# Side-chain choices in a minibinder against a DUF4240 protein

The starting design is a 63-residue minibinder that sits along an exposed strand of a DUF4240 domain-containing protein from unclassified Candidatus Omnitrophota.

Target: MINKREDTMTEREFWQFLEKSWEKGRAAQMTGVVDSSDPEMQAAAKYIEKHSLLPADYQNIPEGIITAMSGLLFSEKVRRRTKEAVLMILAHQQSKRVLATLEKYSKDPDRRLKVFSQLALNECEMWNT

Starting binder: RKIINLPLPESLLNELSPYEDKKAIIQIRELDESEDGGEAIVYVRMANGKTYEFEFTIRFIDR

Folding the sequences together gives this model.
């Protein structure tokens, strides 16, 4: 009976993983002001803000976990905030497989994540050059 | 008007700071000259080639 679900990650498991992966110690609190109604500038600001979701050990996440969280992108039941966090993590991976996943998602993304996913794809391309 | 608060682990900030001249989607230049904080300028280049610049004040904190 148990098959793909045992090899995948739920939204709850994903957030539990992130909580356990956060580093204790000194951090930089960066504060800025966006005084613009330009939707594109606000989308860029939102992308910056979501870097706070990156776990400290983002460079050392096992490939199996990366694969499991990637599946959340393609579920209609997964919340936007969760997909933003997954996209942020994937954007920082040196992996051609992850790059291909972001390319696939970006061809038909969730509507509210169109710009965010494009930024994530572009950042992942940077890490793989 | 929107206020952005971006708590970053110091390790991530240090990893991003030296990449000034690359075709990066996000570039962070740390201007911190004191032990309490400093300033950063973050550049975001959109897919259409347009670049947005954001100025941040940095404060170092314990977690």

All structures and binding effects here are computed estimates, not measurements.

The binder's first and fourth strands hydrogen-bond to the backbone of target R26 through V34, flanking that strand. Binder V42, V44, F54 and F56 cover nearby hydrophobic surface, including target I48, while the binder's helix reaches target E23, L54 and Y58. Each trial modifies the working design, meaning the best one so far.

## 1. L12R

L12R is predicted to be favorable for binding, and it is kept. In the binder's helix, leucine rests against target L54 and Y58. Arginine preserves both contacts and adds a salt bridge to target E23 and a hydrogen bond to the backbone of target P55. Its long stem probably stands in for leucine while its charged tip reaches polar partners.

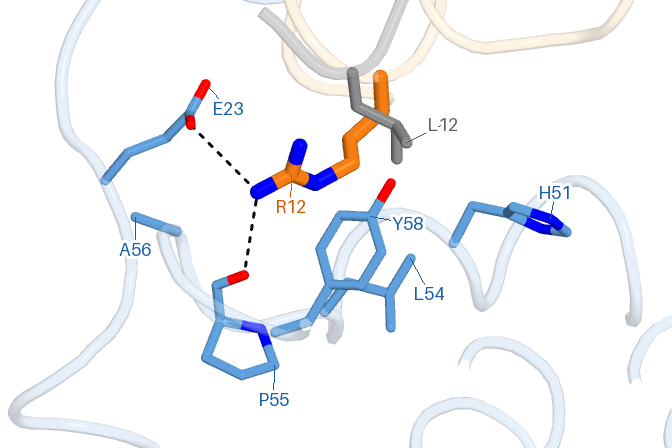
L12R with target E23, L54, P55 and Y58, showing the old side chain in gray, the new in orange and target residues in blue. In every panel, a dashed line is a polar contact in that particular model; some don't hold up in repeat predictions, and the text doesn't count them.

## 2. L6V, R63L

With L6V and R63L, predicted affinity rises, and both carry forward. In the first strand, valine keeps the backbone bond to target M30 and trades contact with target I48 for packing against M30. At the binder's tail, leucine still touches target A27 and makes a backbone bond to target G25. Either substitution could supply the gain.

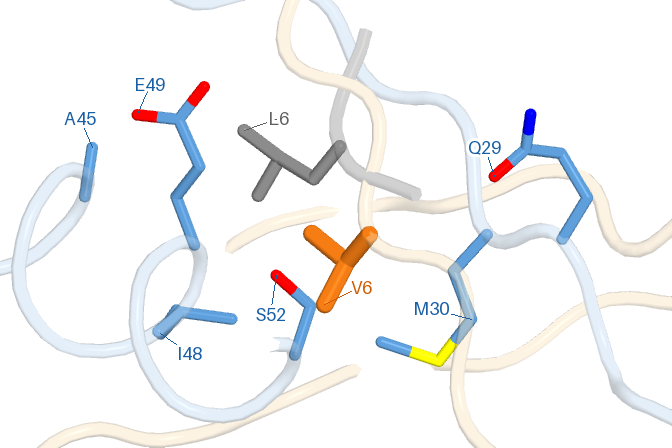
L6V beside target M30, I48 and E49.

## 3. P9F

Following P9F, modelled binding is reduced, so proline stays. Just before the binder's helix, phenylalanine retains contact with target E23 and adds target K24, but binder V6 loses its packing against target M30. Proline's rigid backbone may matter more here than extra surface.

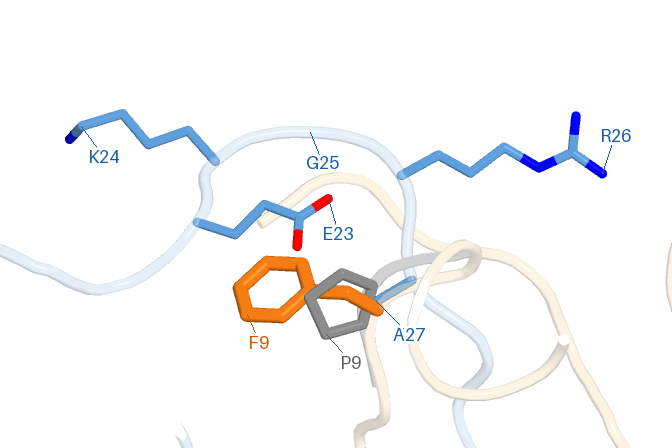
P9F beside target E23 and K24.

## 4. F56W

For this binder, F56W is predicted to hinder binding severely and is dropped. Both rings, projecting from the fourth strand, touch target M30, T31, G32 and I48. However, binder I26 loses target I48 and H51, and binder P7 loses target S52. The larger ring may wedge the surfaces apart.

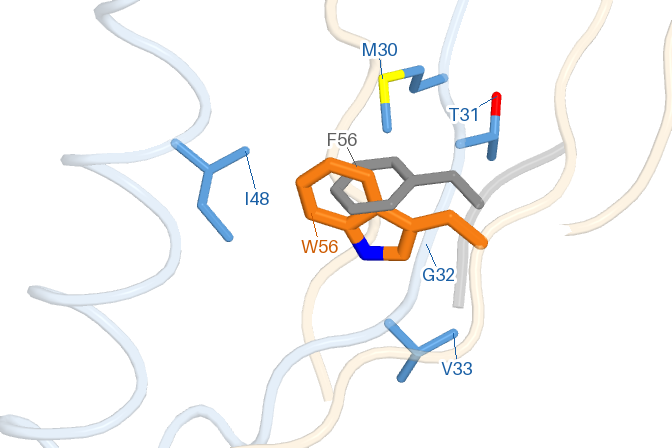
F56W among target M30, T31, G32 and I48.

## 5. K2A, L8V, R12K, I26L

With the working design as the baseline, K2A, L8V, R12K and I26L lower predicted affinity, and none is kept. Binder A2 and V8 preserve strand pairing, but V8 loses target H51, and binder L26 in the second strand loses target Y47. Lysine at 12 exchanges all of arginine's contacts for a hydrogen bond to the backbone of target A56. Positive charge alone apparently cannot reproduce that network, though the cost cannot be assigned to one substitution.

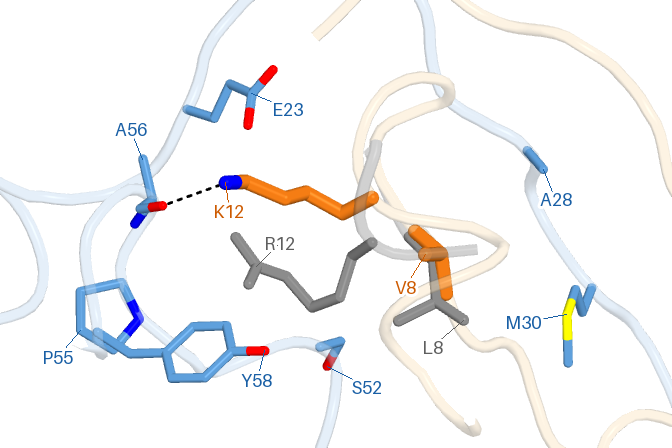
R12K and L8V with target E23, M30, A56 and Y58.

## 6. E10V, L16Y

Predicted binding after E10V and L16Y is about unchanged, and the working design stands. Both sit in the binder's helix. Valine gives up the salt bridge to target R26 but keeps the backbone bond, while tyrosine stays against target H51 and adds a hydrogen bond to target H92. The effects may cancel, or both may be small.

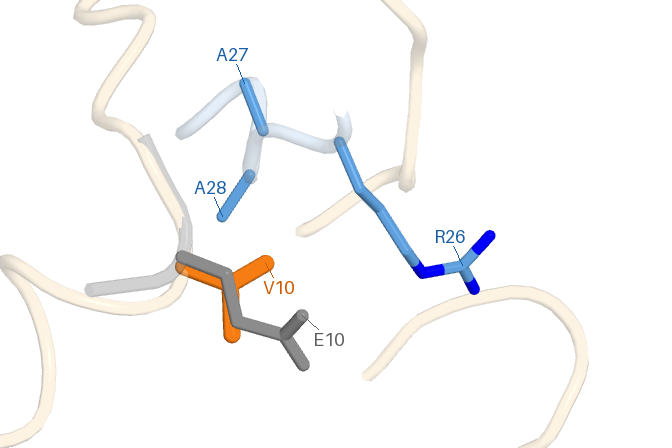
E10V beside target R26, A27 and A28.

## 7. I4Q, V6G, E35K, Y52F

I4Q, V6G, E35K and Y52F together are computed to be highly unfavorable and are discarded. Binder positions 4 and 6 lose their packing and their backbone bonds to target G32 and M30, and the binder shifts. Glutamine and flexible glycine plausibly support this strand less well than branched hydrophobic residues.

In the fourth strand, Y52F removes the hydroxyl and the hydrogen bonds to target D38 and E40. Binder loop position 35 has little contact either way.

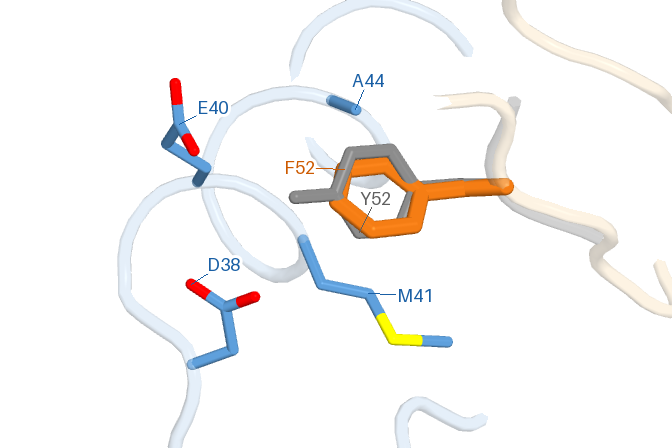
Y52F with target D38, E40, M41 and A44.

## 8. N5T, R12V, M46G, I58D

When the binder takes N5T, R12V, M46G and I58D, expected affinity falls sharply, so the set is dropped. The old residues engage target T31, E23, L119 and A28, respectively. The variant cannot be placed reliably, leaving its contacts unknown. Stripping a packing side chain from the third strand and putting a charge at a hydrophobic spot in the fourth are both plausible costs.

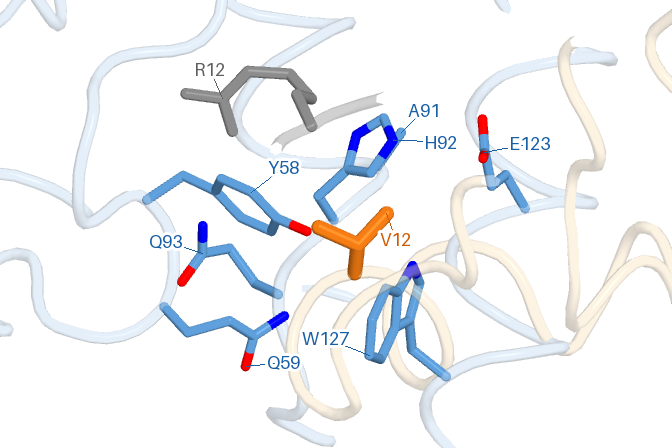
R12V, overlaid on the earlier design's pose, with target Y58, H92 and W127.

## 9. I4H, R12L, F54V, R59Q

Following I4H, R12L, F54V and R59Q, predicted binding is greatly reduced, and none survives. Again there is no trustworthy arrangement to inspect. In the working design, binder F54 spans target V34, M41, A44, A45 and I48, a patch valine would probably underfill. Leucine at 12 also undoes the substitution favored in trial 1.

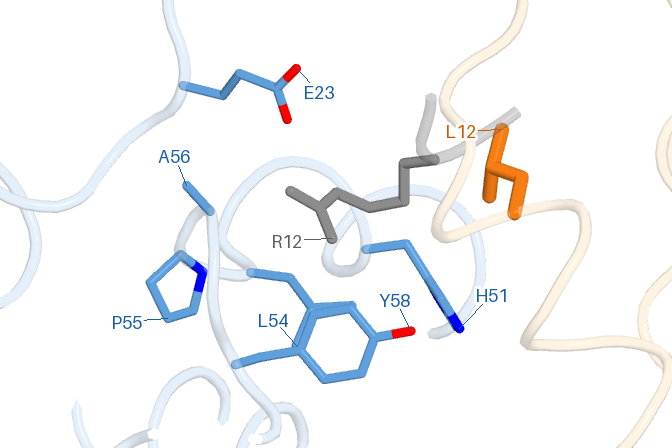
R12L, overlaid on the earlier design's pose, with target E23, L54 and Y58.

## 10. F56N

F56N strongly hinders modelled binding and is rejected. Asparagine still touches target M30 and T31 but loses G32 and I48, and binder I26 loses target H51. A small polar amide probably suits this greasy site poorly. Taken with F56W, this suggests that both size and hydrophobicity matter.

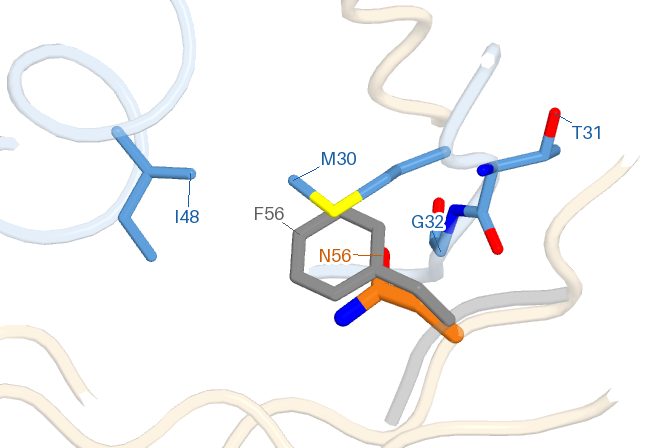
F56N among target M30, T31, G32 and I48.

## 11. D21Y, R59E

Relative to the working design, D21Y and R59E lower computed affinity, and the pair is left out. Binder loop position 21 has no lasting target contact before or after, and position 59 in the fourth strand keeps its backbone bond to target Q29. The contacts do not explain this result.

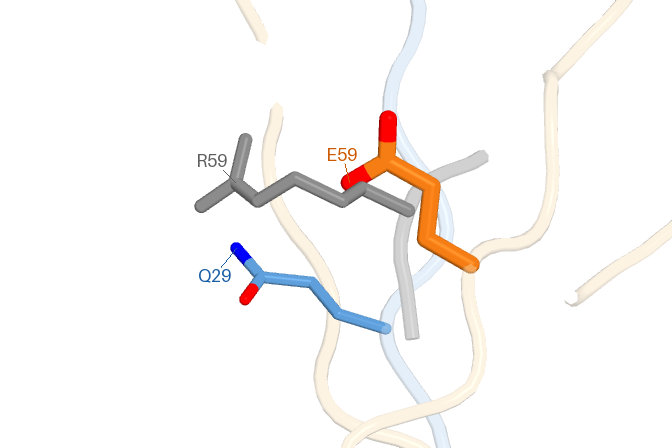
R59E beside target Q29.

## 12. E10K, F56I

Predicted binding after E10K and F56I is reduced, so neither stays. Lysine keeps the backbone bond to target R26 but loses the salt bridge and packing, and brings a like charge nearby. Isoleucine touches target M30 and T31 without reaching G32 or I48. Charge mismatch, a poorer shape fit or both could be responsible.

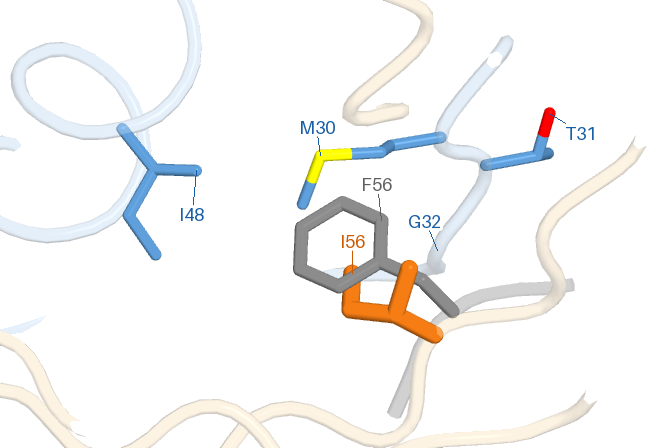
F56I among target M30, T31, G32 and I48.

## 13. I25V, A47K, R59E, F60Y

I25V, A47K, R59E and F60Y are jointly predicted to be favorable, and all enter the working design. In the binder's loops, V25 adds target M126 to its contacts with N122 and E123, and K47 forms a salt bridge to target E125 where alanine only grazed the surface.

Binder E59 and Y60 preserve the fourth strand's contacts. The new salt bridge is an attractive explanation, but it is not tested alone. R59E also appears in trial 11, so its own effect remains unclear.

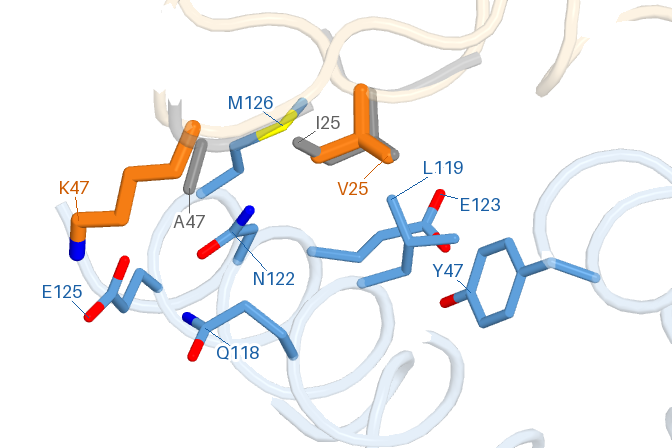
I25V and A47K with target N122, E123, E125 and M126.

## 14. I4H, A24I, I26L, R45F

With I4H, A24I, I26L and R45F, modelled affinity falls steeply, and the set is discarded. Histidine loses isoleucine's backbone bond to target G32 and its packing against target V34 and E49. Neighboring first-strand contacts also go as the binder shifts, echoing trial 7 and suggesting that position 4 anchors the strand. Binder L26 loses target Y47, while binder positions 24 and 45 are marginal throughout.

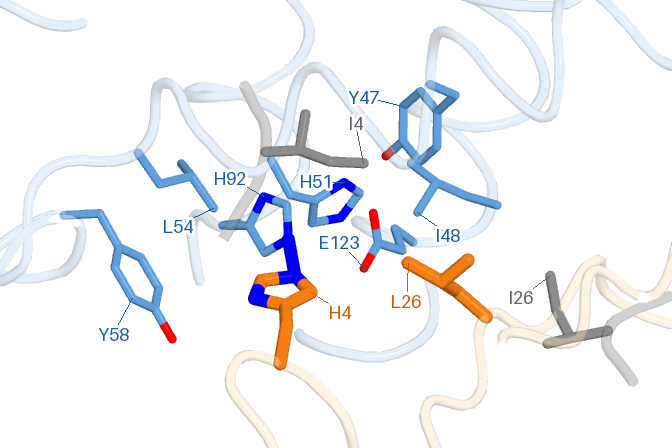
I4H and I26L, with the old binder overlaid on the new pose and target Y47, I48 and H51 drawn.

## 15. I4V, E20R, V25Y, Y52L

Following I4V, E20R, V25Y and Y52L, expected binding is reduced, and none is kept. Valine at 4 preserves strand pairing but no longer packs against target G32. Binder L52 lacks the hydrogen bonds to target D38 and E40, binder Y25 loses target E123 and M126, and binder R20 only brushes the target. These losses may add up.

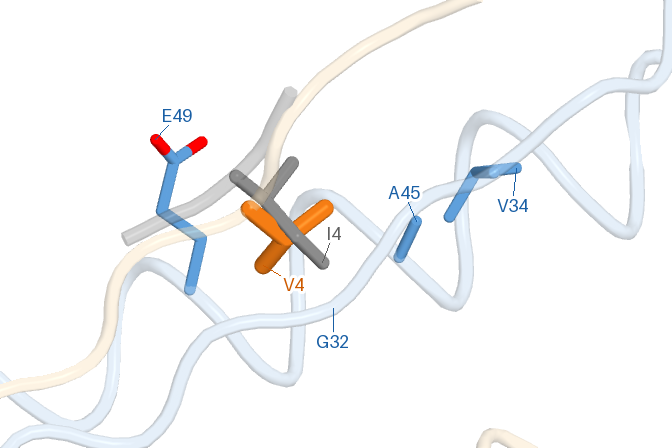
I4V with target G32, V34, A45 and E49.

## 16. P7T, L16Y, I26L, F56M

Together, P7T, L16Y, I26L and F56M are predicted to help binding, and all carry forward. In the first strand, binder T7 makes a backbone hydrogen bond to target S52. Binder Y16 settles against target H51, and binder L26 trades target Y47 for I48.

Methionine at 56 loses target I48 but retains M30, T31 and G32. Its flexible hydrophobic chain may fit the strand while binder L26 covers target I48. No substitution earns sole credit, and both L16Y and I26L also occur in sets that bring no gain.

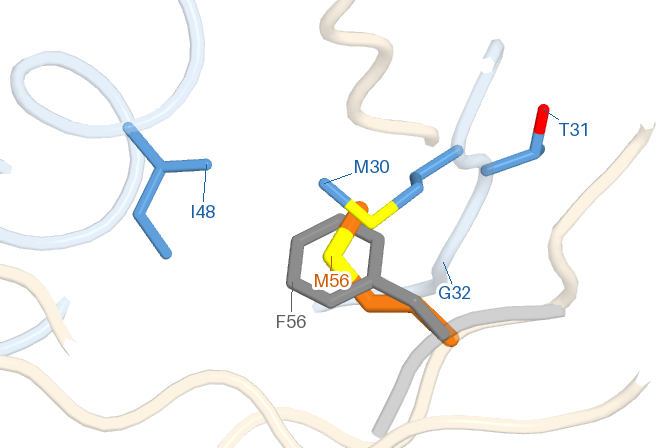
F56M among target M30, T31, G32 and I48.

## 17. N5D, S11N, Y16Q, I61L

Against the working design, N5D, S11N, Y16Q and I61L lower predicted affinity and are dropped. Binder position 5 loses hydrogen bonds to target T31 and E49, position 11 loses its bond to target E23, and position 16 leaves target H51. In the fourth strand, binder L61 adds contact with target R26 and A28, apparently without compensating.

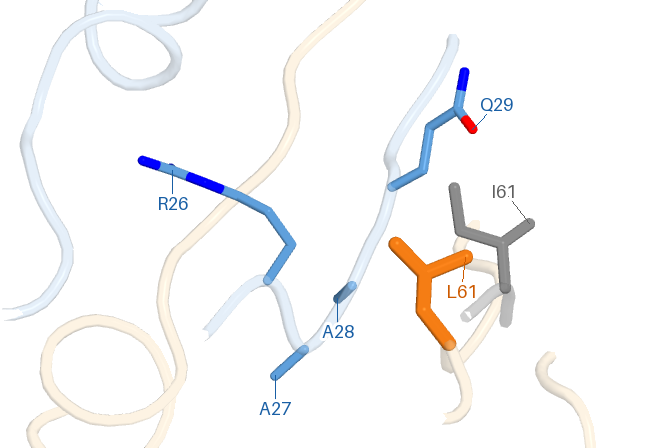
I61L along target R26, A27, A28 and Q29.

## 18. E10Q, K23Q

Computed binding after E10Q and K23Q is essentially unchanged, so neither is adopted. Glutamine at 10 replaces the salt bridge to target R26 with a hydrogen bond and keeps the backbone pairing. Binder loop position 23 loses only a glancing contact with target M126. As in trial 6, the negative charge at 10 seems dispensable.

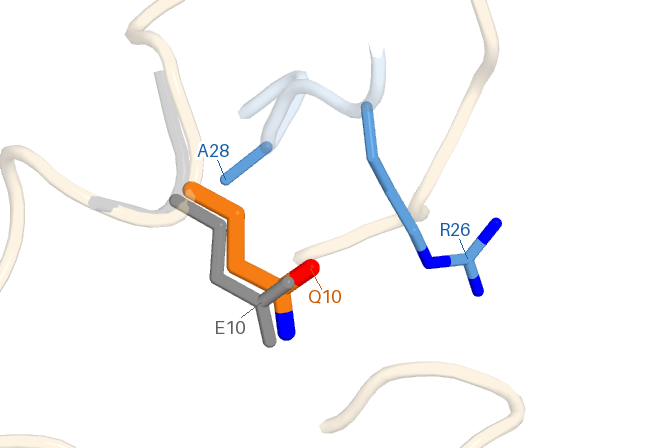
E10Q beside target R26 and A28.

## What this target wants from a binder

The best design overall comes from trial 16 and is predicted to bind far better than the start, with a confidently modelled interface. It carries L6V, P7T, L12R, L16Y, I25V, I26L, A47K, F56M, R59E, F60Y and R63L.

Final binder: RKIINVTLPESRLNEYSPYEDKKAVLQIRELDESEDGGEAIVYVRMKNGKTYEFEMTIEYIDL

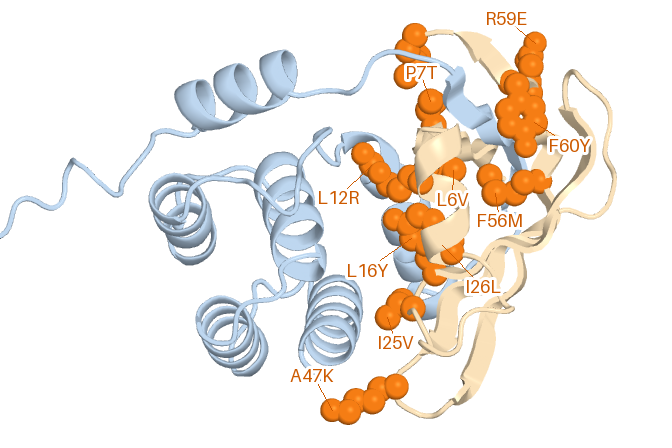
The final complex, with the target pale blue, the binder pale orange and side chains that differ from the start as orange spheres.

The predictions favor a binder that pairs with both edges of the target's exposed strand and backs that pairing with hydrophobic packing. That means branched residues at binder positions 4 and 6, phenylalanine at 54, and phenylalanine at 56 or, in the final combination, methionine.

Around this core, they favor arginine at binder position 12, reaching target E23, which is the only gain isolated by a single substitution. Grouped substitutions lend weaker support to binder Y52 near target D38 and E40, binder K47 near target E125, and binder Y16 against target H51. Binder position 10 appears to tolerate neutral residues.

The predictions argue directly against tryptophan or asparagine at binder position 56 and phenylalanine at 9. Polar residues at 4, glycine at 6 and valine at 54 also look risky, although each is seen only alongside other substitutions.